# Substitutions in a minibinder against a putative adenylate kinase

The target is a putative adenylate kinase from Methanobacteriaceae.

Target sequence: MMIIITGTPGTGKTTVTKILKNKINAKLISINSLLESYDLTLGTDEVRGYKIVDTIEMIPIVNKIRKECGDNLLIFEGHLAQDYPSSDMVVVLRCNPDILKKRLDSRNWPEKKVKENVSAEILGVCTSESYETYGDIVQEVETSNLTPDEVADILIDIINKKIEYPLGIIDYLGDYFTYLD

Starting binder sequence: NEETYRIAYSLEAIFVNQGNLDKAGEAHLHITKFEVKDPDYTKDQIRDDVKKGQELYPDVDFSEVLKALQ

Modelled complex:
């Protein structure tokens, strides 16, 4: 079984998935680890400040890793992981834009990069991109007031099908419209 | 910017598909507000999109957008 964990930079996906991996003894791969191992970088997205990934070449690499995992759980983490089209589960981590801005400000990023990533969370870019590929199976978890350990426990319940967090509940656009030019 | 419109239309579609017409209508309203600020949109194009929104989402108030077009 495979689960994609995606979300805007700063929503906690890296920390949460490391905790999740250890709690359930899963294999974890990330967009960043694939870029390091397989040289999949096409360039840099100057708007949001992340690397542009060669998703055409990424798909067969992830397919091979998935086959090698067999019946073990595979976690695929990254803000572009939803570009892989054949996951069994997809969860988008969401974060209140005010909290997200504070987290990103602490990273010493240029103001423009912070604004573009907060804007992406307000618009729900990762959710929209996931929905385009996976439709209604996409789930969203609100993380703003939860510890990474609490989020990992929610993800375990999702994986075990004890709870669902369907789309259409989390919406930041209405309250944060004025952040968008 | 075209990416903003594409994403906002995707949000509207997600909310319609989930049966959340209140949120779908809010998304449509925000699209028309982006259009008012966009020099590539004519007032007639914006009025057409408002009319569509009024038909689809009768409980949503577009009066601020219509006032901005006067």
């Amino acid at each position: 079984m495979m689960i994609i964990i995606t979300g805007t930079p700063g929503t906690g996906k890296t920390t949460v998935t490391k905790i999740l991996k250890n709690k359930i003894n899963a294999k974890l791969i990330s967009i960043n680890s694939l870029l390091e191992s397989y040289d999949l970088t096409l360039g840099t997205d100057e708007v949001r400040g992340y690397k542009i990934v060669d998703t055409i070449e990424m798909i067969p690499i992830v397919n091979k890793i998935r086959k090698e995992c067999g019946d073990n759980l595979l976690i695929f983490e990254g803000h572009l992981a939803q570009d892989y089209p054949s996951s069994d589960m997809v969860v988008v981590l969401r974060c209140n834009p005010d909290i997200l801005k504070k987290r990103l400000d602490s990273r010493n990023w240029p103001e423009k990069k912070v604004k573009e990533n907060v804007s992406a969370e307000i618009l729900g870019v990762c959710t929209s991109e996931s929905y385009e590929t996976y439709g209604d199976i996409v789930q969203e978890v609100e993380t703003s007031n939860l510890t990474p350990d609490e989020v990992a426990d929610i993800l375990i319940d999702i994986i075990n099908k004890k709870i669902e967090y369907p789309l259409g509940i989390i919406d930041y656009l209405g309250d944060y419209f004025t952040y968008l030019d | 910017n075209e990416e903003t419109y594409r994403i906002a239309y995707s949000l509207e579609a997600i909310f319609v598909n989930q049966g959340n017409l209140d949120k779908a209508g809010e998304a449509h309203l925000h699209i028309t507000k982006f259009e008012v600020k966009d020099p590539d949109y004519t007032k007639d194009q914006i009025r057409d999109d408002v009319k569509k929104g009024q038909e689809l989402y009768p409980d949503v108030d577009f009066s601020e957008v219509l006032k901005a077009l006067q």

Nothing here was measured in an experiment: all structures and effects on binding are computed predictions.

1. The first substitution is N17I, in helix 1 of the binder. The starting design cannot be placed reliably on the target, so what N17 touches is unknown. The binder bearing N17I is predicted to stick to the target less well than the start. Its placement is also uncertain, leaving no contacts to explain the cost of trading a polar amide for a branched hydrocarbon. The start remains the working design.

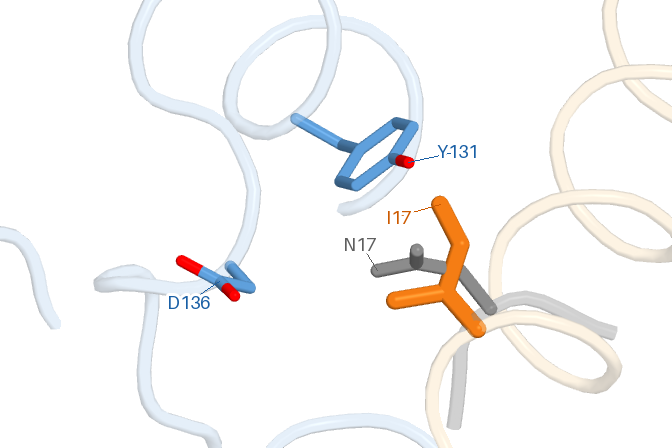
N17I with target Y131 and D136, showing the old side chain in gray, the new one in orange and the target residues in blue. Here and below, any dashes link polar atoms that lie close in one sampled model; the text goes by what most predictions agree on, which may be fewer bonds.

2. F34L replaces an aromatic ring in binder helix 2, whose partners are unknown, with a smaller hydrophobic side chain. Swapping it in is expected to leave binding about the same. The binder still lacks a dependable position, so the tie says little about what this site needs. F34 stays.

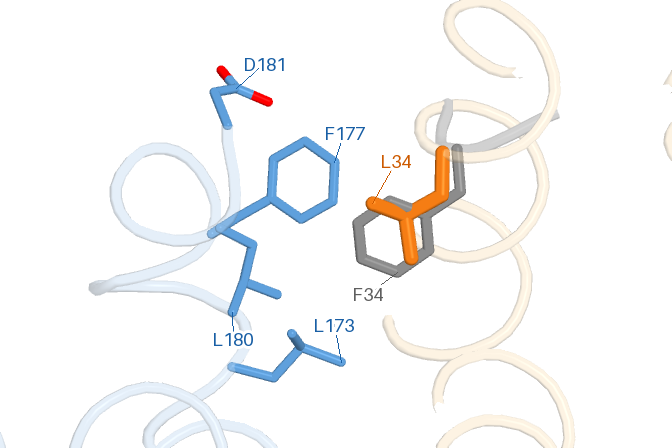
F34L with target L173, F177, L180 and D181.

3. R6F puts an aromatic ring in place of a positively charged helix 1 residue that has no assignable contacts. The prediction classes it as affinity-reducing. Losing the charge may matter, but neither version is placed well enough to show why. R6 is kept.

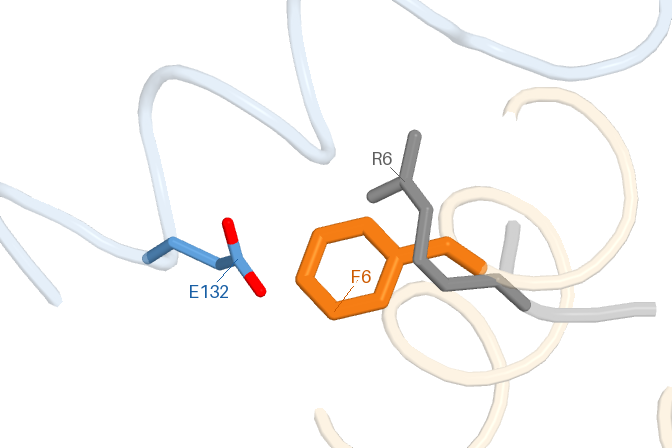
R6F with target E132.

4. N17L returns to binder position 17, where the asparagine's partners are still unresolved. The modelled complex is likely looser than with the working design. No trustworthy arrangement emerges, although the losses with both isoleucine and leucine suggest that this position prefers a polar side chain. N17 is retained.

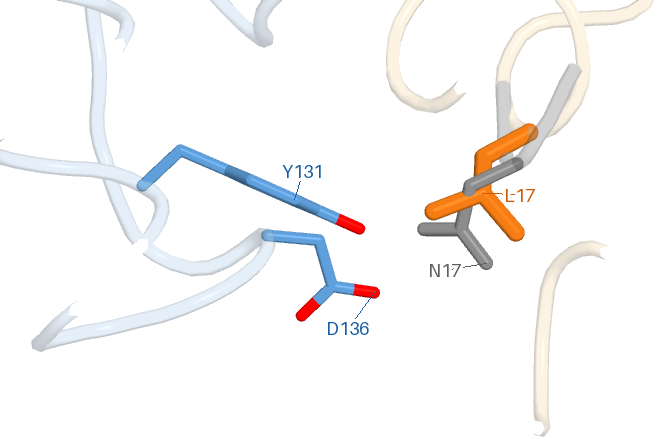
N17L with target Y131 and D136.

5. I14K and F15N make neighboring hydrophobic residues of helix 1 charged and polar, respectively. Neither original residue has established contacts. For predicted binding, the pair is detrimental. The variant's position remains doubtful. It may have lost a useful nonpolar patch, but the effects of the two substitutions cannot be separated, and both are dropped.

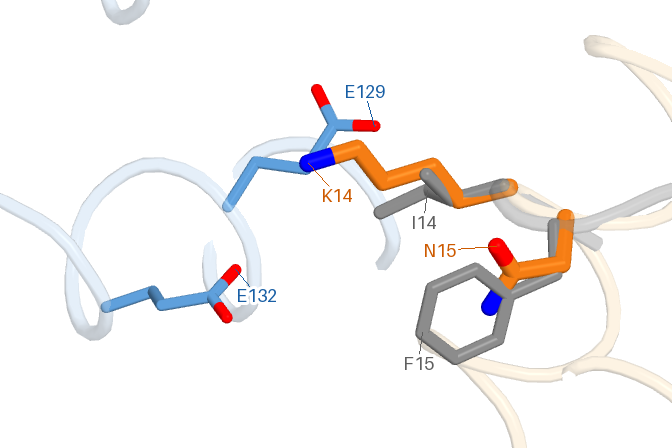
I14K and F15N with target E129 and E132, the old binder laid onto the new pose.

6. S10T adds a methyl group to a helix 1 serine whose contacts are undefined. The binder bearing S10T is predicted to hold the target better than the working design does. It now takes up a well-defined position, with T10 resting against target S128 and Y131 and hydrogen bonding to target E132. Threonine probably suits this partly polar stretch of target helix because it keeps a hydroxyl while offering more surface to pack. S10T enters the working design.

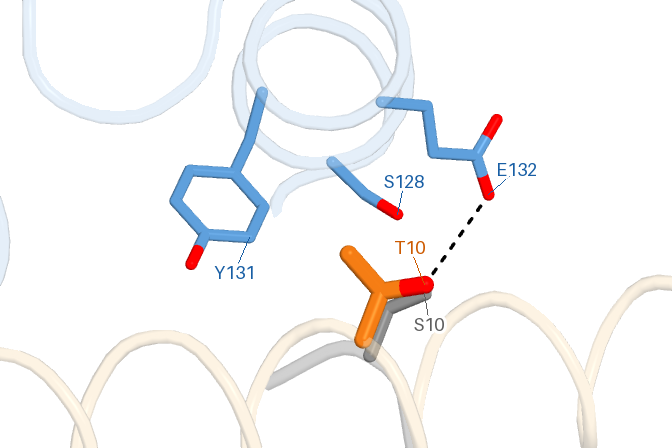
S10T with target S128, Y131 and E132.

7. Q18M changes a helix 1 glutamine that lies against target loop residues L167 and G168. The swap is expected to give a roughly equal binder. M18 keeps those contacts and also reaches target D136, while binder L11 comes to touch target L173. The added contact brings no evident benefit, perhaps because a nonpolar side chain has little to offer an aspartate. Q18M is not carried forward.

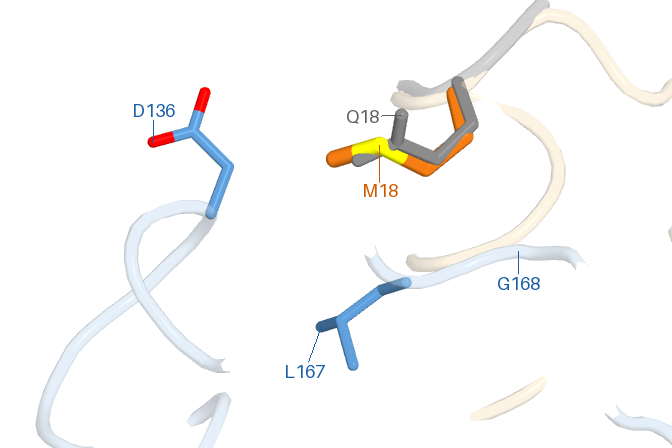
Q18M with target D136, L167 and G168.

8. N17F puts a large ring where the binder's asparagine now hydrogen bonds to target loop residue D136. It is predicted to be strongly affinity-reducing, and the binder no longer settles in a reliable position. Phenylalanine cannot replace the hydrogen bond and may crowd the site. Together with steps 1 and 4, this suggests that position 17 needs a compact hydrogen-bonding group. N17 stays.

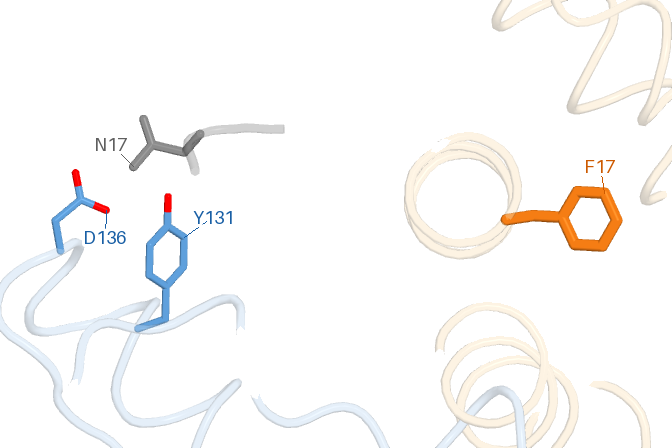
N17F with target Y131 and D136, the variant laid onto the earlier design's pose.

9. I7A trims a helix 1 side chain that contacts target L123, V125 and S128. The resulting complex is likely tighter than with the working design, according to the prediction. A7 touches only L123, but other binder residues gain: E3 meets target V125, T10 hydrogen bonds to target S128, and L11 reaches target L173. Meanwhile, binder Q18 eases away from target L167, and binder K23 from target D171. Isoleucine may have been a wedge between the helices, whereas small, helix-favoring alanine could let them sit closer. I7A is adopted.

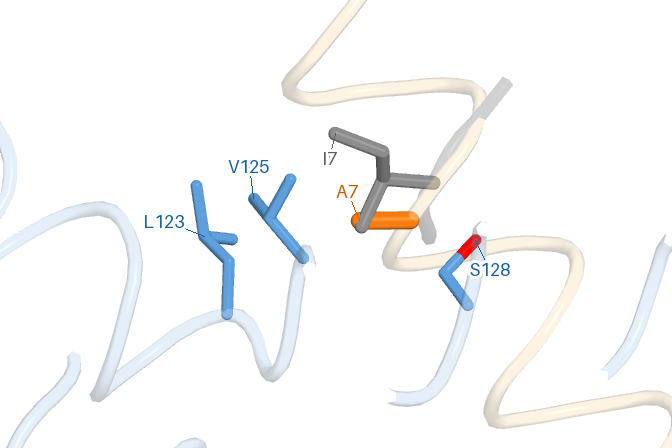
I7A with target L123, V125 and S128.

10. This step combines I14H in helix 1 with F34P in helix 2. Binder I14 rests on target Y131 and L167, and binder F34 on target L123, F177 and L180. As far as computed binding goes, the combination is severely detrimental. No clear binding position survives. Histidine brings polarity to a hydrophobic contact, while proline removes an aromatic ring and tends to disrupt helices. Either or both could be responsible, and neither is kept.

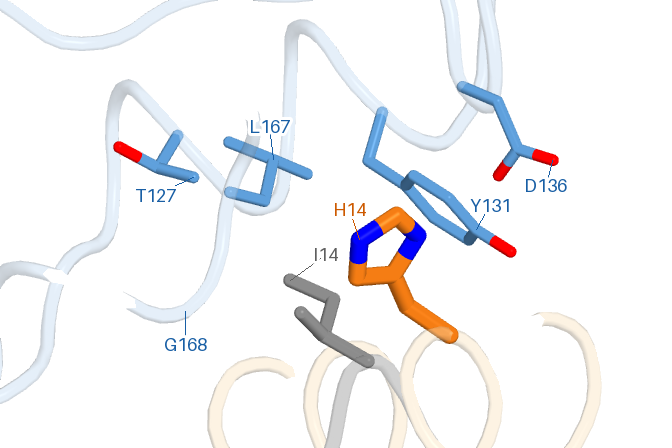
I14H with target T127, Y131, D136, L167 and G168.

11. H30E introduces an acid in helix 2, where the histidine leans on target L173 and F177. The binder bearing H30E is predicted to stick far less well than the working design. E30 touches target G174 and F177 but loses L173. A carboxylate is costly to strip of water and probably covers this hydrophobic surface poorly compared with a histidine ring. Binder E26 is no longer close to the like charge of target D171, yet that relief evidently does not compensate. H30 remains.

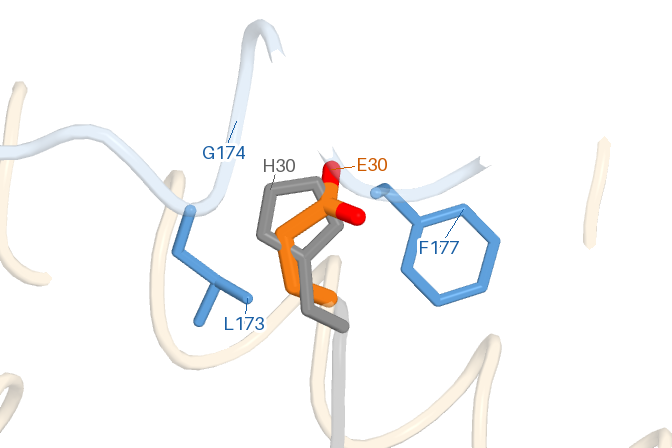
H30E with target L173, G174 and F177.

12. Q18K places a positive charge in helix 1, where the glutamine now only grazes target L167. Swapping in lysine is expected to make a stronger binder. K18 makes fuller contact with L167, plausibly through the hydrocarbon part of its side chain. Its charge may also suit the acidic neighborhood of target D136, although no salt bridge is modelled. That would fit the tie with uncharged methionine, bearing in mind that step 7 preceded I7A. Q18K joins the working design.

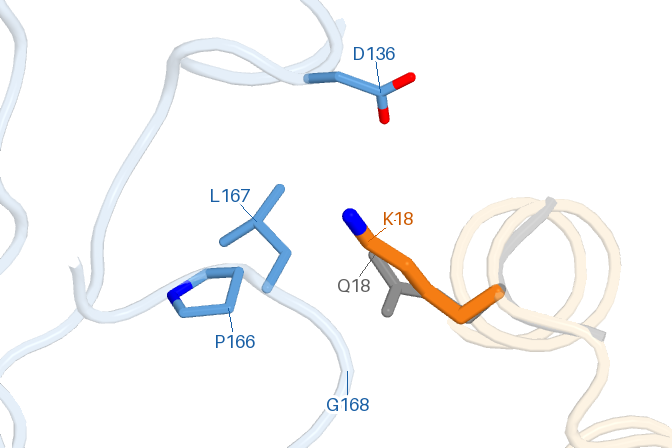
Q18K with target D136, P166, L167 and G168.

13. F15V shrinks a helix 1 residue that lies over target loop residues G168 and D171. The prediction marks it as sharply affinity-reducing. V15 touches the same residues, but the binder shifts. Binder A7 gains contact with target V125 and a backbone hydrogen bond to target S128, and binder K18 reaches target G168. Binder E3 loses its salt bridge to target R48 and its contact with V125, while also leaving the like charge of target E129. The broad ring probably braces the binder against the loop in a way that valine cannot. F15 is kept.

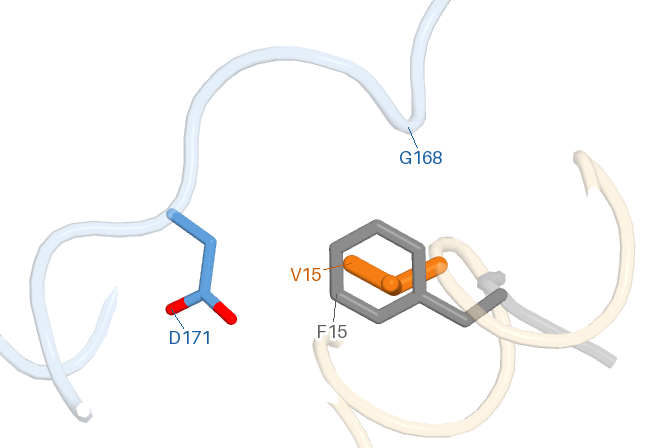
F15V with target G168 and D171.

14. T10N and A27T come together. In helix 1, T10 hydrogen bonds to target S128 and sits against both it and target Y131; in helix 2, A27 has no consistent target contact. The modelled complex is likely tighter than with the working design. N10 preserves the threonine's interactions and adds packing and a hydrogen bond with target E132, while T27 just brushes target L173. Binder N17 switches its hydrogen bond from target D136 to Y131, and binder H30 loses contact with L173. The richer polar network at position 10 is a plausible cause, but neither substitution is tested alone. Both are carried forward.

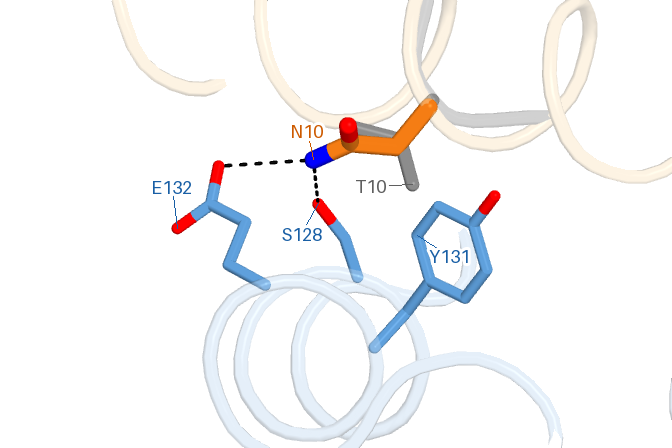
T10N with target S128, Y131 and E132.

15. L11N gives helix 1 an amide in place of a leucine that contacts target L173. For predicted binding, this is detrimental. N11 hydrogen bonds to the backbone of target L123 and gives up L173. Binder N10 and N17 both lose their hold on target Y131, with N17 returning to target D136. The new bond probably fails to repay the lost hydrophobic contact and the cost of removing water from an amide. L11 stays.

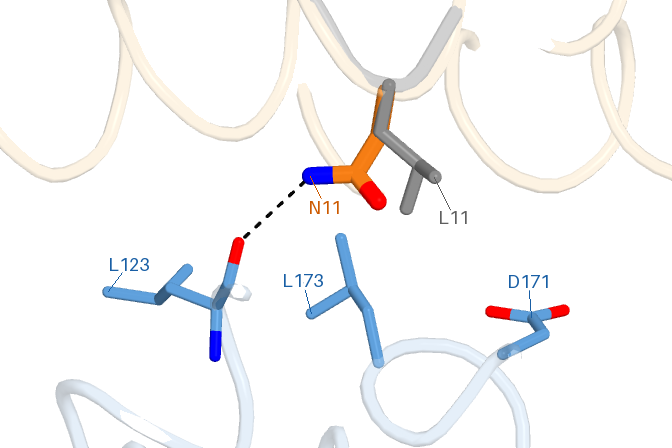
L11N with target L123, D171 and L173.

16. N10I and N17T replace two helix 1 asparagines. Binder N10 nestles against target S128, Y131 and E132, hydrogen bonding to the serine and the glutamate, and binder N17 hydrogen bonds to Y131. The binder bearing both substitutions is predicted to grip less well than the working design. I10 retains the packing without the hydrogen bonds, and T17 only skims target Y131 and D136. Binder A7 gains a backbone hydrogen bond to S128. The lost side-chain bonds likely explain the decline, though each position's share is unknown. Both asparagines remain.

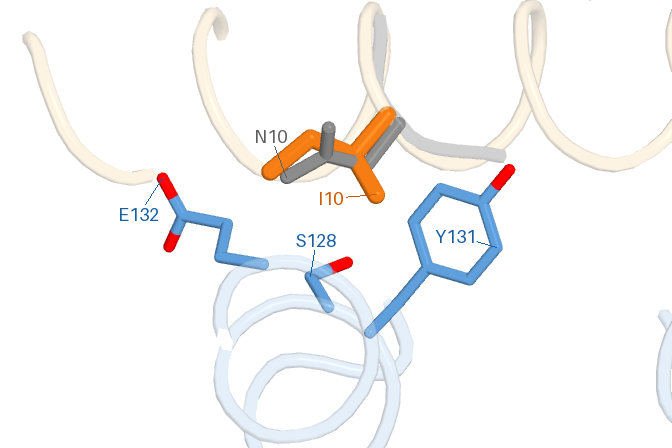
N10I with target S128, Y131 and E132.

17. T27R puts a long, positive side chain in helix 2, where threonine makes only glancing contact with target L173. The swap is expected to leave an about equally good binder. R27 lies against L173 and forms a salt bridge with target D171. Competition from water and the cost of immobilizing a flexible arginine may cancel those gains, but the contacts alone do not explain the tie. The working design keeps T27.

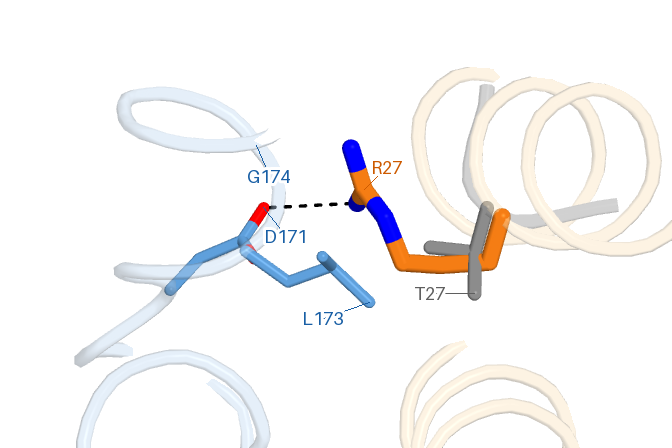
T27R with target D171, L173 and G174.

18. I14V removes one carbon from the helix 1 residue that rests on target Y131 and L167. The computed complex is likely looser than with the working design. V14 touches the same partners, so the difference may lie in how completely it fills the space beside them. I14 is retained.

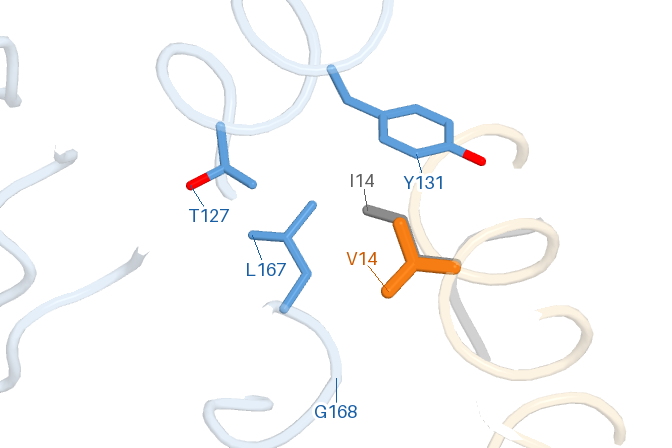
I14V with target T127, Y131, L167 and G168.

The best design overall is the working design from step 14. It carries I7A, S10N (by way of threonine), Q18K and A27T. It is predicted to bind far better than the start, and its interface is modelled with confidence.

Final binder sequence: NEETYRAAYNLEAIFVNKGNLDKAGETHLHITKFEVKDPDYTKDQIRDDVKKGQELYPDVDFSEVLKALQ

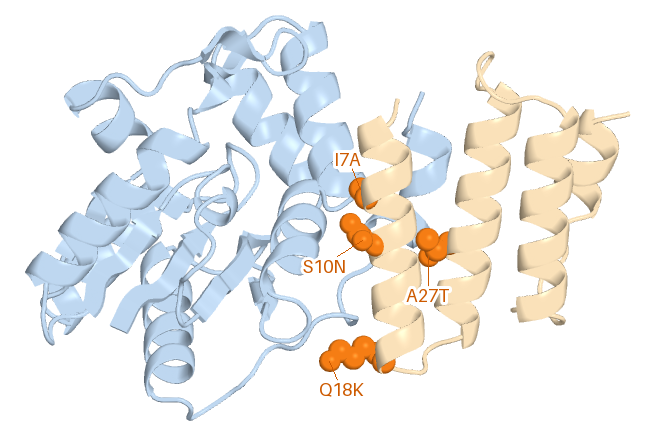
The whole final complex, with the target in pale blue, the binder in pale orange and the side chains that differ from the start as orange spheres.

Against this target, the predictions favor a first helix that matches size and polarity to each patch it crosses. Binder position 7 does better small, beside target L123. Hydrogen-bonding side chains suit position 10, facing target S128, Y131 and E132, and position 17, near target Y131 and D136. Asparagine fills both in the best design, although its benefit at 10 is seen only alongside A27T. Between them, hydrophobic bulk is favored: binder L11 on target L173, binder I14 on target Y131 and L167, and binder F15 over target G168 and D171. Lysine is preferred to glutamine at binder position 18.

In the second helix, binder H30 meets target F177, and binder F34 covers the hydrophobic patch of target L123, L173, F177 and L180. Modelled salt bridges join binder E3, R6 and K23 to target R48, E132 and D171, respectively, though a further one from position 27 brings no predicted gain.

The predictions argue against hydrophobic replacements at binder positions 6 and 17, a polar residue at 11, smaller side chains at 14 and 15, and an acid at 30. Polar residues at 14 and 15, isoleucine at 10 and proline at 34 also warrant caution, although they appear only in paired substitutions.